# Nanobody design against a Chlorellaceae CHCH-CHCH-like Cx9C domain protein

Target sequence: MWPFKGEKPLTEEQQARLRRKCGLMVVTLRNCLAANKTRPGTCNNLDTQVVHCYAEVLDPALAAAHEDCFTKAVNSRRDPPYTACQGQAQAMRSALAKRKLYPFADR

Starting nanobody (VHH): EVQLVESGGGLVQAGGSLRLFCAASGFDARFYPIAWLRQAPGKRREWVALILIRGIKFYADSVKDRFTISRDNAKNTVSLQMNSLKPEDTAIYFCARDGDDGGILWGQGTQVTVSS

Backbone model:
């Protein structure tokens, strides 16, 4: 019987994939947050897209669930996609928080 | 070899328009987020726009509703349409991609000068 340690550490390949796939988005989010310190909600859609990018590497089923919901929301003229799919987005955030990768602020 | 080459810069009067192009070579731009950034003399490089693989677009507040980022997959390019230009838009404009080493891959930049 081995001890439980919570979420496993990122592998070297996972870390490399995150840098190659999501790095520019992280830089963009950091700049958005710096420019909008008094209005943090301004960056929420970008935050969700970065969360999705990380989940594509780390929790693909959660990322796929969000992608399906997001695609349907984009095709809807009456529901802005960044205010939709909050349940799927929260599931991805929770999974990343267990890995100590979320929130992205102050990183 | 993986490269980004910007073009379309020039001198334009305030209120005018320019279209910048970011030509990708050595990779398929469909599979990367692409950003535009700019740097005015004596200032730090400033983010301008981002287009994601999913096609979602983000803009800095200073350019929102005046600038449009878009992809042309047939030409493997990303463009930045800049309307209602102001003197404060004067800068060297760069496109950027995530680099294979985990850094940022930059193009050489193209100068945009907006006269009053």
């Amino acid at each position: 019987m081995w001890p439980f340690k919570g979420e496993k550490p990122l592998t070297e390949e996972q870390q490399a994939r995150l840098r190659r796939k999501c790095g520019l988005m992280v830089v963009t989010l950091r700049n958005c947050l710096a420019a909008n310190k008094t209005r943090p909600g301004t960056c929420n859609n970008l935050d969700t897209q970065v969360v999705h990018c990380y989940a594509e590497v780390l929790d693909p089923a959660l990322a796929a669930a969000h992608e399906d919901c997001f695609t349907k929301a984009v095709n809807s003229r009456r529901d802005p996609p960044y205010t939709a799919c909050q349940g799927q987005a929260q599931a991805m955030r929770s999974a990343l928080a267990k890995r100590k990768l979320y929130p992205f602020a102050d990183r | 070899e993986v490269q980004l080459v910007e073009s379309g810069g020039g001198l334009v009067q305030a209120g005018g328009s320019l279209r910048l192009f970011c030509a990708a070579s050595g990779f398929d731009a469909r599979f990367y987020p692409i950003a535009w950034l700019r740097q005015a003399p004596g200032k730090r490089r400033e983010w301008v726009a981002l287009i994601l693989i999913r096609g979602i677009k983000f803009y800095a507040d200073s350019v929102k509703d005046r600038f449009t980022i878009s992809r042309d997959n047939a030409k493997n390019t990303v463009s930045l349409q800049m309307n209602s230009l102001k003197p404060e838009d004067t800068a060297i404009y760069f496109c950027a991609r995530d680099g294979d080493d985990g850094g940022i891959l930059w193009g050489q930049g193209t100068q945009v000068t907006v006269s009053s």

The target is an IMS import disulfide relay-system CHCH-CHCH-like Cx9C domain-containing protein from Chlorellaceae, and the sequence may be one domain of it. Both chains are numbered sequentially, without antibody numbering. All structures and effects on binding are computed, not measured.

The site is mostly helical. In the starting model, the binder's CDR3 lies against target R20, G23 and L24, while its A35 and W47 meet target L24 and T28, respectively. CDR2 extends from those two residues across target M25, N45, L46 and Q49 to H52, E67 and F70.

Each candidate is made from the incumbent, the best design so far, and compared with it. Mutations are always in the binder.

## 1. I104L

Once I104L is introduced, the nanobody is predicted to become a weaker binder. I104 in CDR3 packs against target L24, and leucine does too, so the contacts do not explain the drop. Isoleucine branches closer to the backbone, which may suit the local shape better. The starting design remains the incumbent.

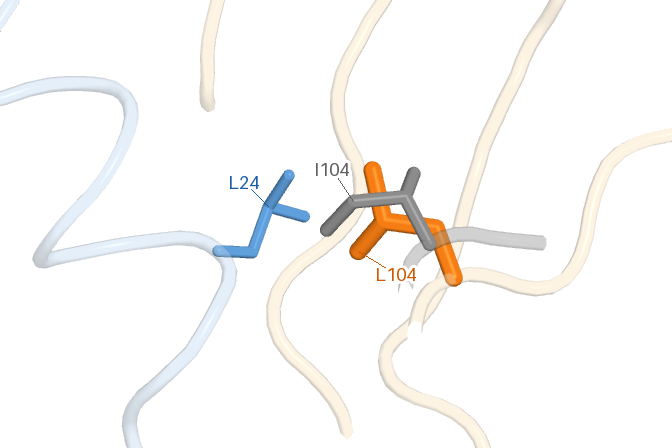
I104L beside target L24, with the old side chain in gray, the new one in orange and target residues in blue. These views use one predicted model apiece and draw its polar contacts as dashes; some don't hold up in repeat predictions, and the text doesn't count them.

## 2. P33G

P33G leaves the nanobody a far weaker binder in the prediction. P33 in CDR1 only grazes target K21, L24 and M25, yet with glycine the model finds no reliable binding arrangement. Proline restricts the backbone and glycine frees it, so the cost may lie in loop shape more than in lost contact. P33 stays.

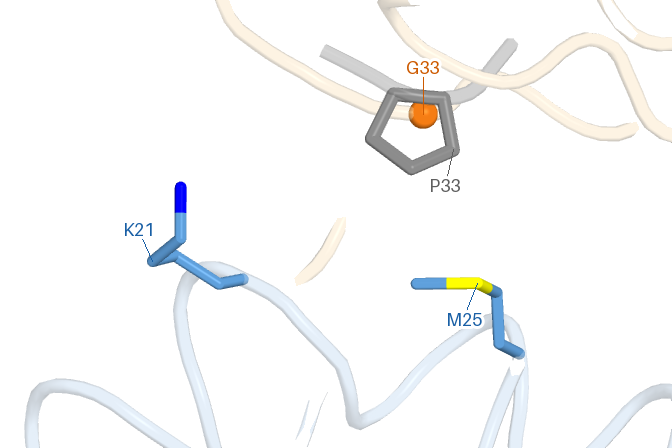
P33G with target K21 and M25.

## 3. K57I

Introducing K57I is expected to leave binding to the target about the same. Neither lysine nor isoleucine at this CDR2 position makes a consistent target contact, which fits the indifference to losing a positive charge. The incumbent is unchanged.

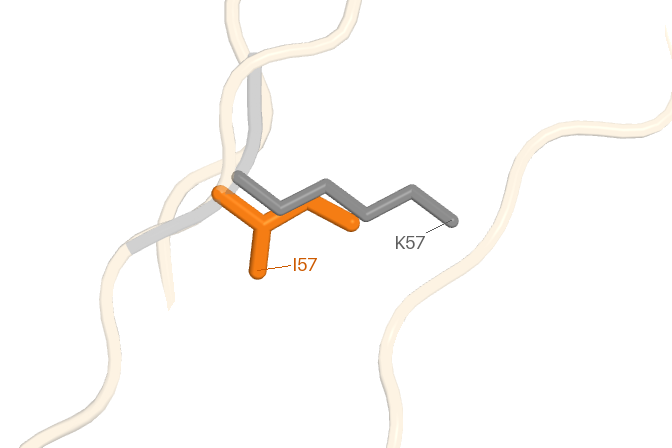
K57I, with no target residue close enough to draw.

## 4. G102L

With G102L in place, predicted binding becomes far weaker. G102 in CDR3 brushes target R19, and the leucine variant has no dependable pose. There may be no room for a side chain here, or the loop may need a backbone conformation that glycine adopts most easily. G102 is kept.

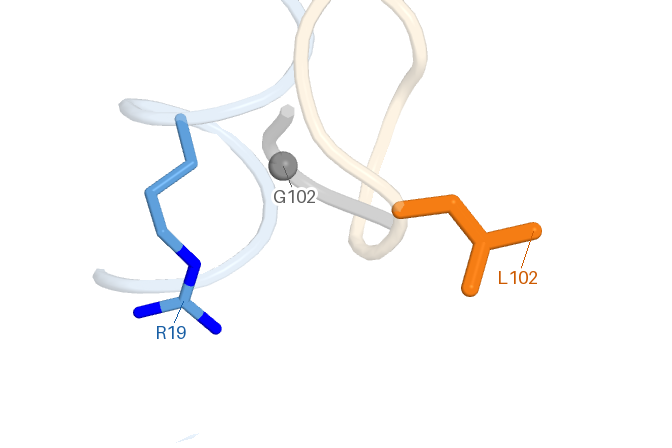
G102L laid onto the incumbent's pose, next to target R19.

## 5. P33Y and D98Y

P33Y and D98Y together leave a much weaker binder in the model. D98 in CDR3 packs against target R20, G23 and L24 and hydrogen-bonds to the backbone of the last two, while binder P33 sits lightly against target K21, L24 and M25. The variant cannot be placed with confidence.

Two large rings could crowd this stretch of helix, and tyrosine cannot mimic a short carboxylate, but the two effects are not separated. Both mutations are dropped.

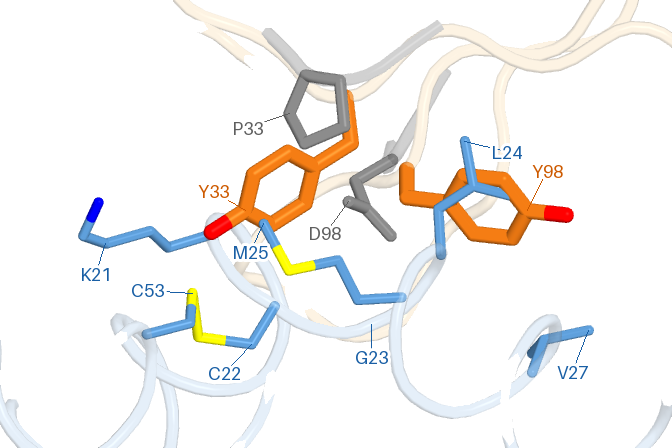
D98Y and P33Y laid onto the incumbent's pose, with target residues including K21, G23, L24 and M25.

## 6. A96P and D98E

Introducing A96P with D98E is predicted to lower binding sharply. A96, at the base of CDR3, makes only glancing contact with target L24, and no convincing complex emerges after the changes. Glutamate keeps the charge of binder D98 but adds a carbon, which could misplace the carboxylate relative to the target backbone at G23 and L24. Proline could also distort the strand entering the loop. Either might be responsible, and neither is kept.

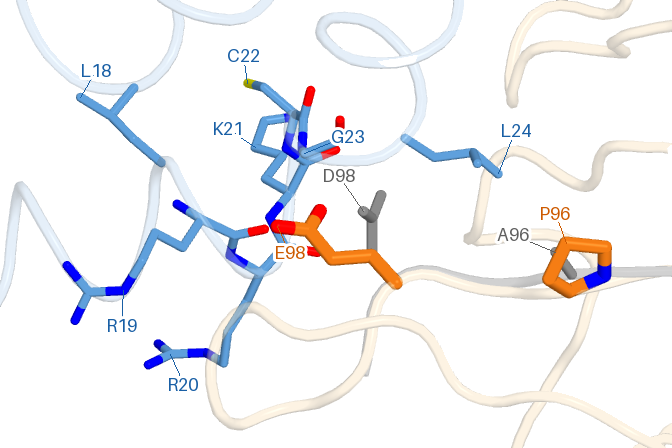
D98E and A96P laid onto the incumbent's pose, with target residues L18 through L24.

## 7. G103N

Once G103N is introduced, the nanobody becomes a tighter binder in the prediction. Neither residue at this CDR3 position holds a steady contact with the target, so the interface offers no direct explanation. Asparagine might limit the loop's flexibility. The G103N design becomes the incumbent.

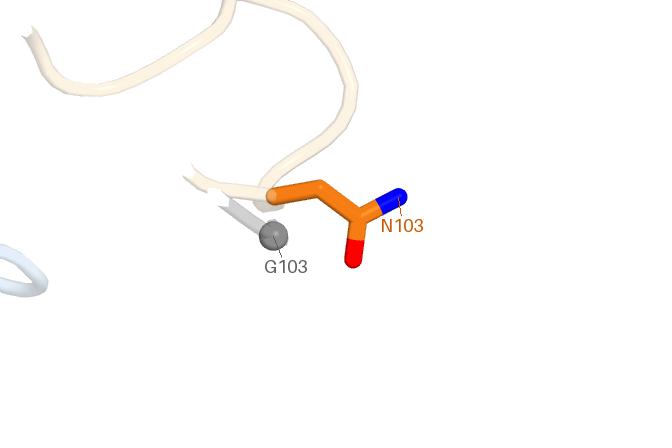
G103N, with no target residue near enough to show.

## 8. R54H and R97W

R54H and R97W leave the nanobody with far weaker predicted binding. R54 in CDR2 hydrogen-bonds to target Q49, forms a salt bridge with E67 and packs against F70, whereas R97 in CDR3 just skims target L24. The double mutant has no reliable pose.

Histidine is shorter than arginine and mostly uncharged, so it probably cannot make the same links, though the bulky tryptophan could be equally disruptive. Both arginines stay.

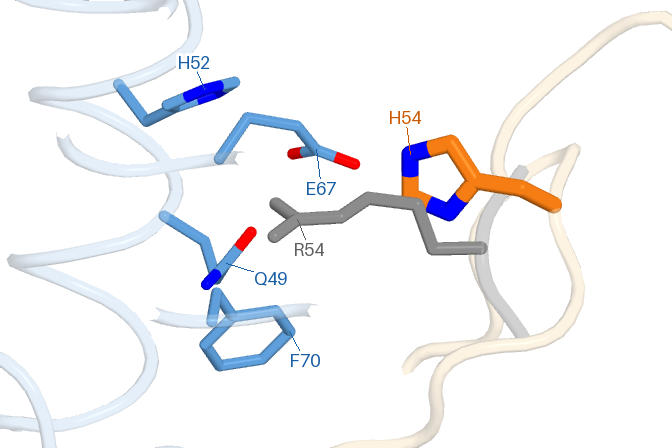
R54H with target Q49, H52, E67 and F70.

## 9. F31N and K57I

Introducing F31N with K57I is predicted to raise binding. Neither position, in CDR1 and CDR2 respectively, contacts the target steadily before or after. The differences appear elsewhere: binder W47 gains a backbone hydrogen bond to target N31 and packing against C32, binder R54 shifts its packing from target F70 to E67, and binder L50 loses contact with target L24.

The binder seems to settle a little differently. K57I alone made little difference in candidate 3, which hints at F31N or the combination, but that test preceded G103N and F31N is never tried alone. Both mutations join G103N in the new incumbent.

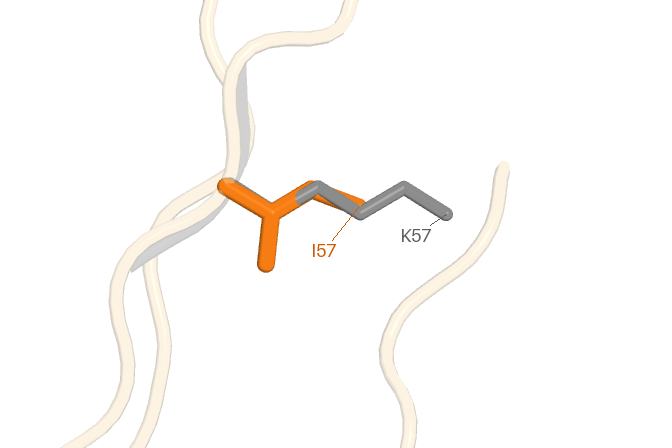
K57I, with no target residue within drawing range.

## 10. D98A

With D98A alone, the modelled binding becomes far weaker. Alanine still touches target R20 but loses the packing on G23 and L24 and the hydrogen bonds to their backbone. Binder P33 gains packing on target M25, while the salt bridge from framework D61 to target R39 disappears.

This candidate isolates position 98. Backbone hydrogen bonds demand precise geometry, and aspartate likely anchors CDR3 by combining the right length with a carboxylate. D98 is retained.

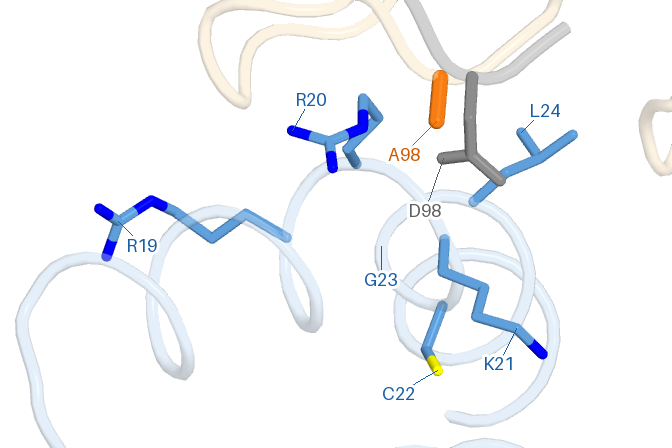
D98A with target residues R19 through L24.

## 11. F58Y and D98L

F58Y with D98L leaves a much poorer binder by prediction. F58 in CDR2 packs against target N45, L46 and Q49, and binder D98 supplies the backbone hydrogen bonds at target G23 and L24. The model cannot settle on a pose for the variant.

Leucine resembles aspartate in shape but has no side-chain hydrogen-bond acceptor. Given D98A, that could be enough to explain the result, so little can be concluded about tyrosine at 58. Neither mutation is carried forward.

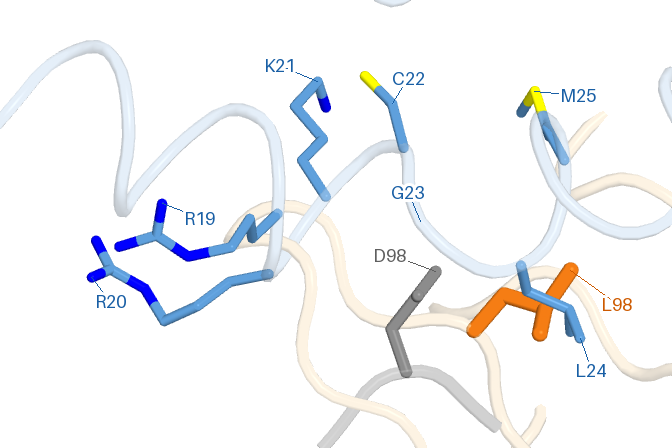
D98L laid onto the incumbent's pose, with target residues R19 through M25.

## 12. A96M

Introducing A96M is expected to lower binding greatly. The alanine at the base of CDR3 scarcely meets target L24, and methionine yields no trustworthy complex. A light contact need not mean spare room: the longer side chain may collide with the target helix or displace the binder's own loop. A96 stays.

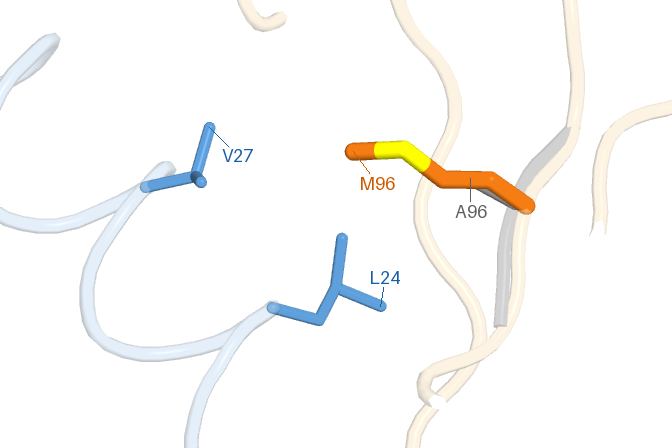
A96M laid onto the incumbent's pose, near target L24 and V27.

## 13. F58Q

Once F58Q is introduced, the nanobody is predicted to bind far more weakly. The phenyl ring lies against target N45, L46 and Q49, whereas glutamine only brushes N45 and L46. Although two of those three neighbours are polar, the patch appears to favor a broad, flat nonpolar surface over a flexible amide. F58 is kept.

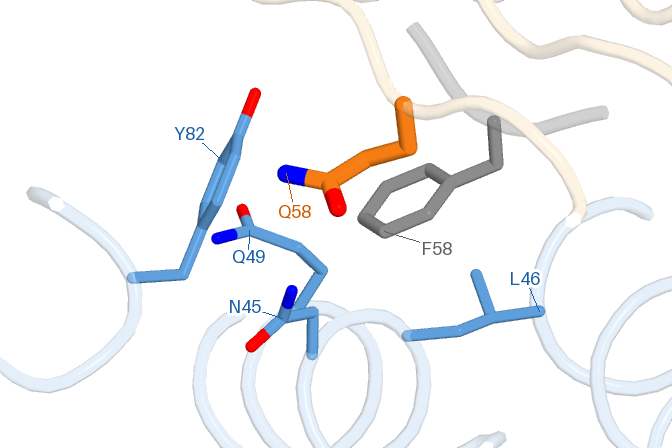
F58Q with target N45, L46, Q49 and Y82.

## 14. L52F and R54K

L52F and R54K leave the predicted binding far weaker. Binder L52 in CDR2 packs against target M25 and Q49. In this incumbent, binder R54 packs against target E67, forms a salt bridge with it and hydrogen-bonds to T71. The variant has no well-defined pose.

Phenylalanine may be too large for the leucine's space, and lysine keeps the charge without arginine's spread of hydrogen-bond donors. Their contributions cannot be told apart, and the incumbent stands.

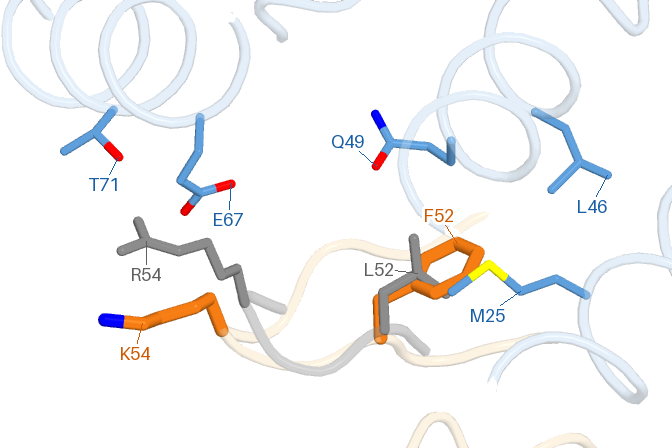
L52F and R54K laid onto the incumbent's pose, with target M25, L46, Q49, E67 and T71.

## 15. D100M

Introducing D100M lowers modelled binding by a wide margin. D100 in CDR3 is at the fringe of target R20, and methionine packs against that residue more fully. However, binder W47 loses its hydrogen bond to target N31 and its packing on C32, and binder R54 stops packing on target E67.

A local gain thus comes with losses across the interface. The negative charge may also be useful near the target's basic R19, R20 and K21. D100 remains.

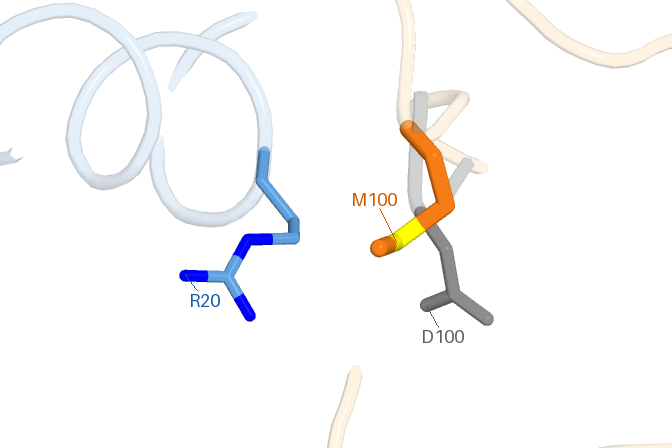
D100M beside target R20.

## 16. I56L

With I56L in place, the nanobody becomes a tighter binder in the model. In the incumbent, I56 in CDR2 packs only against target F70. Leucine keeps that contact and also reaches target Q49 and the loop residues P81 and Y82. Nearby, binder R54 trades its packing on target E67 for packing on H52 and F70 and a hydrogen bond to H66.

Moving the branch one carbon outward apparently fits this largely nonpolar patch better at no extra volume. I56L is added to the incumbent.

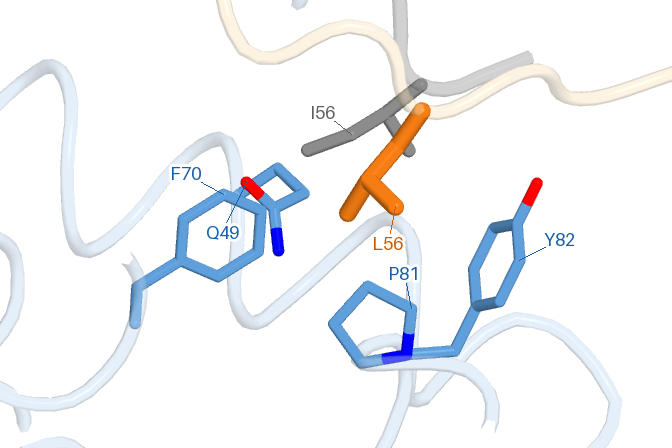
I56L with target Q49, F70, P81 and Y82.

## 17. P33D and G99R

P33D and G99R leave a weaker binder in the prediction. Position 33 still grazes target L24 and M25, and position 99 in CDR3 still grazes target R20. Binder R54 loses target H66 and F70 as partners, and binder D61 loses a hydrogen bond to target N36. In exchange, binder W47 packs on target L46 and binder R54 on target E67.

An acid beside nonpolar residues and an arginine beside another arginine are both plausible liabilities, but neither is isolated. Both are dropped.

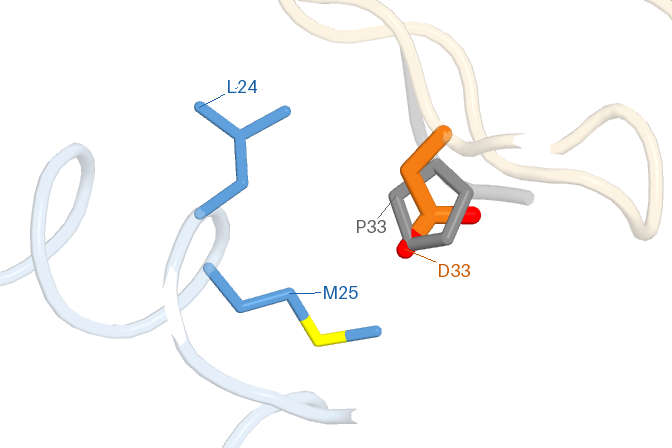
P33D with target L24 and M25.

## 18. L52T

Introducing L52T is predicted to reduce binding severely. Leucine packs against target M25 and Q49, while the shorter, more polar threonine keeps only a faint contact with M25. Binder P33 gains packing on target M25, but binder W47 loses its contacts with target N31 and C32, and binder D61 its hydrogen bond to target N36. Underfilling this spot probably unsettles the wider interface. L52 stays.

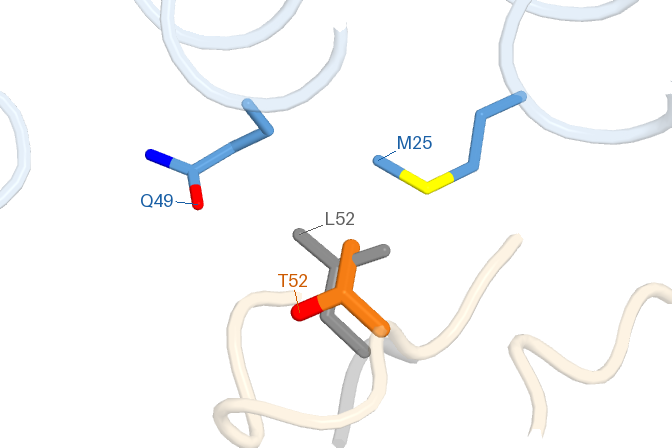
L52T with target M25 and Q49.

## 19. G102W

Once G102W is introduced, predicted binding becomes far weaker. The glycine lies at the edge of target R19 and R20, and the tryptophan variant cannot be positioned reliably. As with G102L, either crowding or a need for glycine's backbone freedom would fit. The incumbent is unchanged.

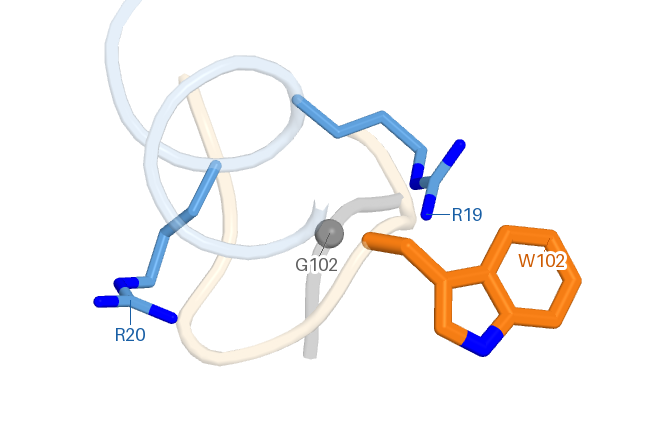
G102W laid onto the incumbent's pose, next to target R19 and R20.

## The best design

The best design is candidate 16, which carries F31N, I56L, K57I and G103N. It is predicted to bind far better than the starting nanobody, and its interface is modelled with confidence. Of the four new side chains, only L56 packs against the target, although the backbone of I57 hydrogen-bonds to target Y82.

Final sequence: EVQLVESGGGLVQAGGSLRLFCAASGFDARNYPIAWLRQAPGKRREWVALILIRGLIFYADSVKDRFTISRDNAKNTVSLQMNSLKPEDTAIYFCARDGDDGNILWGQGTQVTVSS

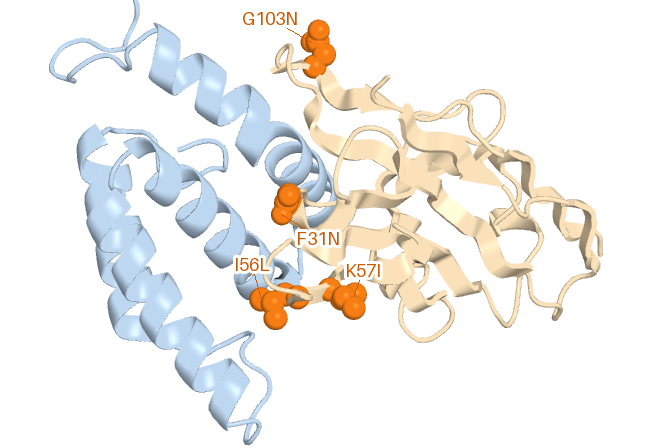
The final complex, with the target in pale blue, the binder in pale orange and the side chains that differ from the start as orange spheres.

## What this target wants from a binder

At the target's R20–L24 stretch, the predictions favor an aspartate at binder position 98, hydrogen-bonded to the backbone of target G23 and L24. Binder A35 and I104 supply nonpolar packing on target L24, with isoleucine preferred to leucine at 104.

In CDR2, they favor closely fitted hydrophobic side chains: leucine at 52 against target M25 and Q49, leucine at 56 against target F70, P81 and Y82, and phenylalanine at 58 over target N45, L46, Q49 and Y82. Binder R54 links target Q49, H66 and E67 and looks worth keeping, though it is only ever replaced alongside another mutation. The framework contributes too, with W47 on target T28, N31 and C32, and D61 bonded to target N36 and R39.

The predictions disfavor bulk at binder positions 96 and 102, glycine at 33, methionine in place of D100, smaller polar residues at 52 or 58, and every tested variant lacking D98. Positions that hardly touch the target can still matter, and changes away from the interface, G103N and the F31N/K57I pair, account for part of the predicted gain.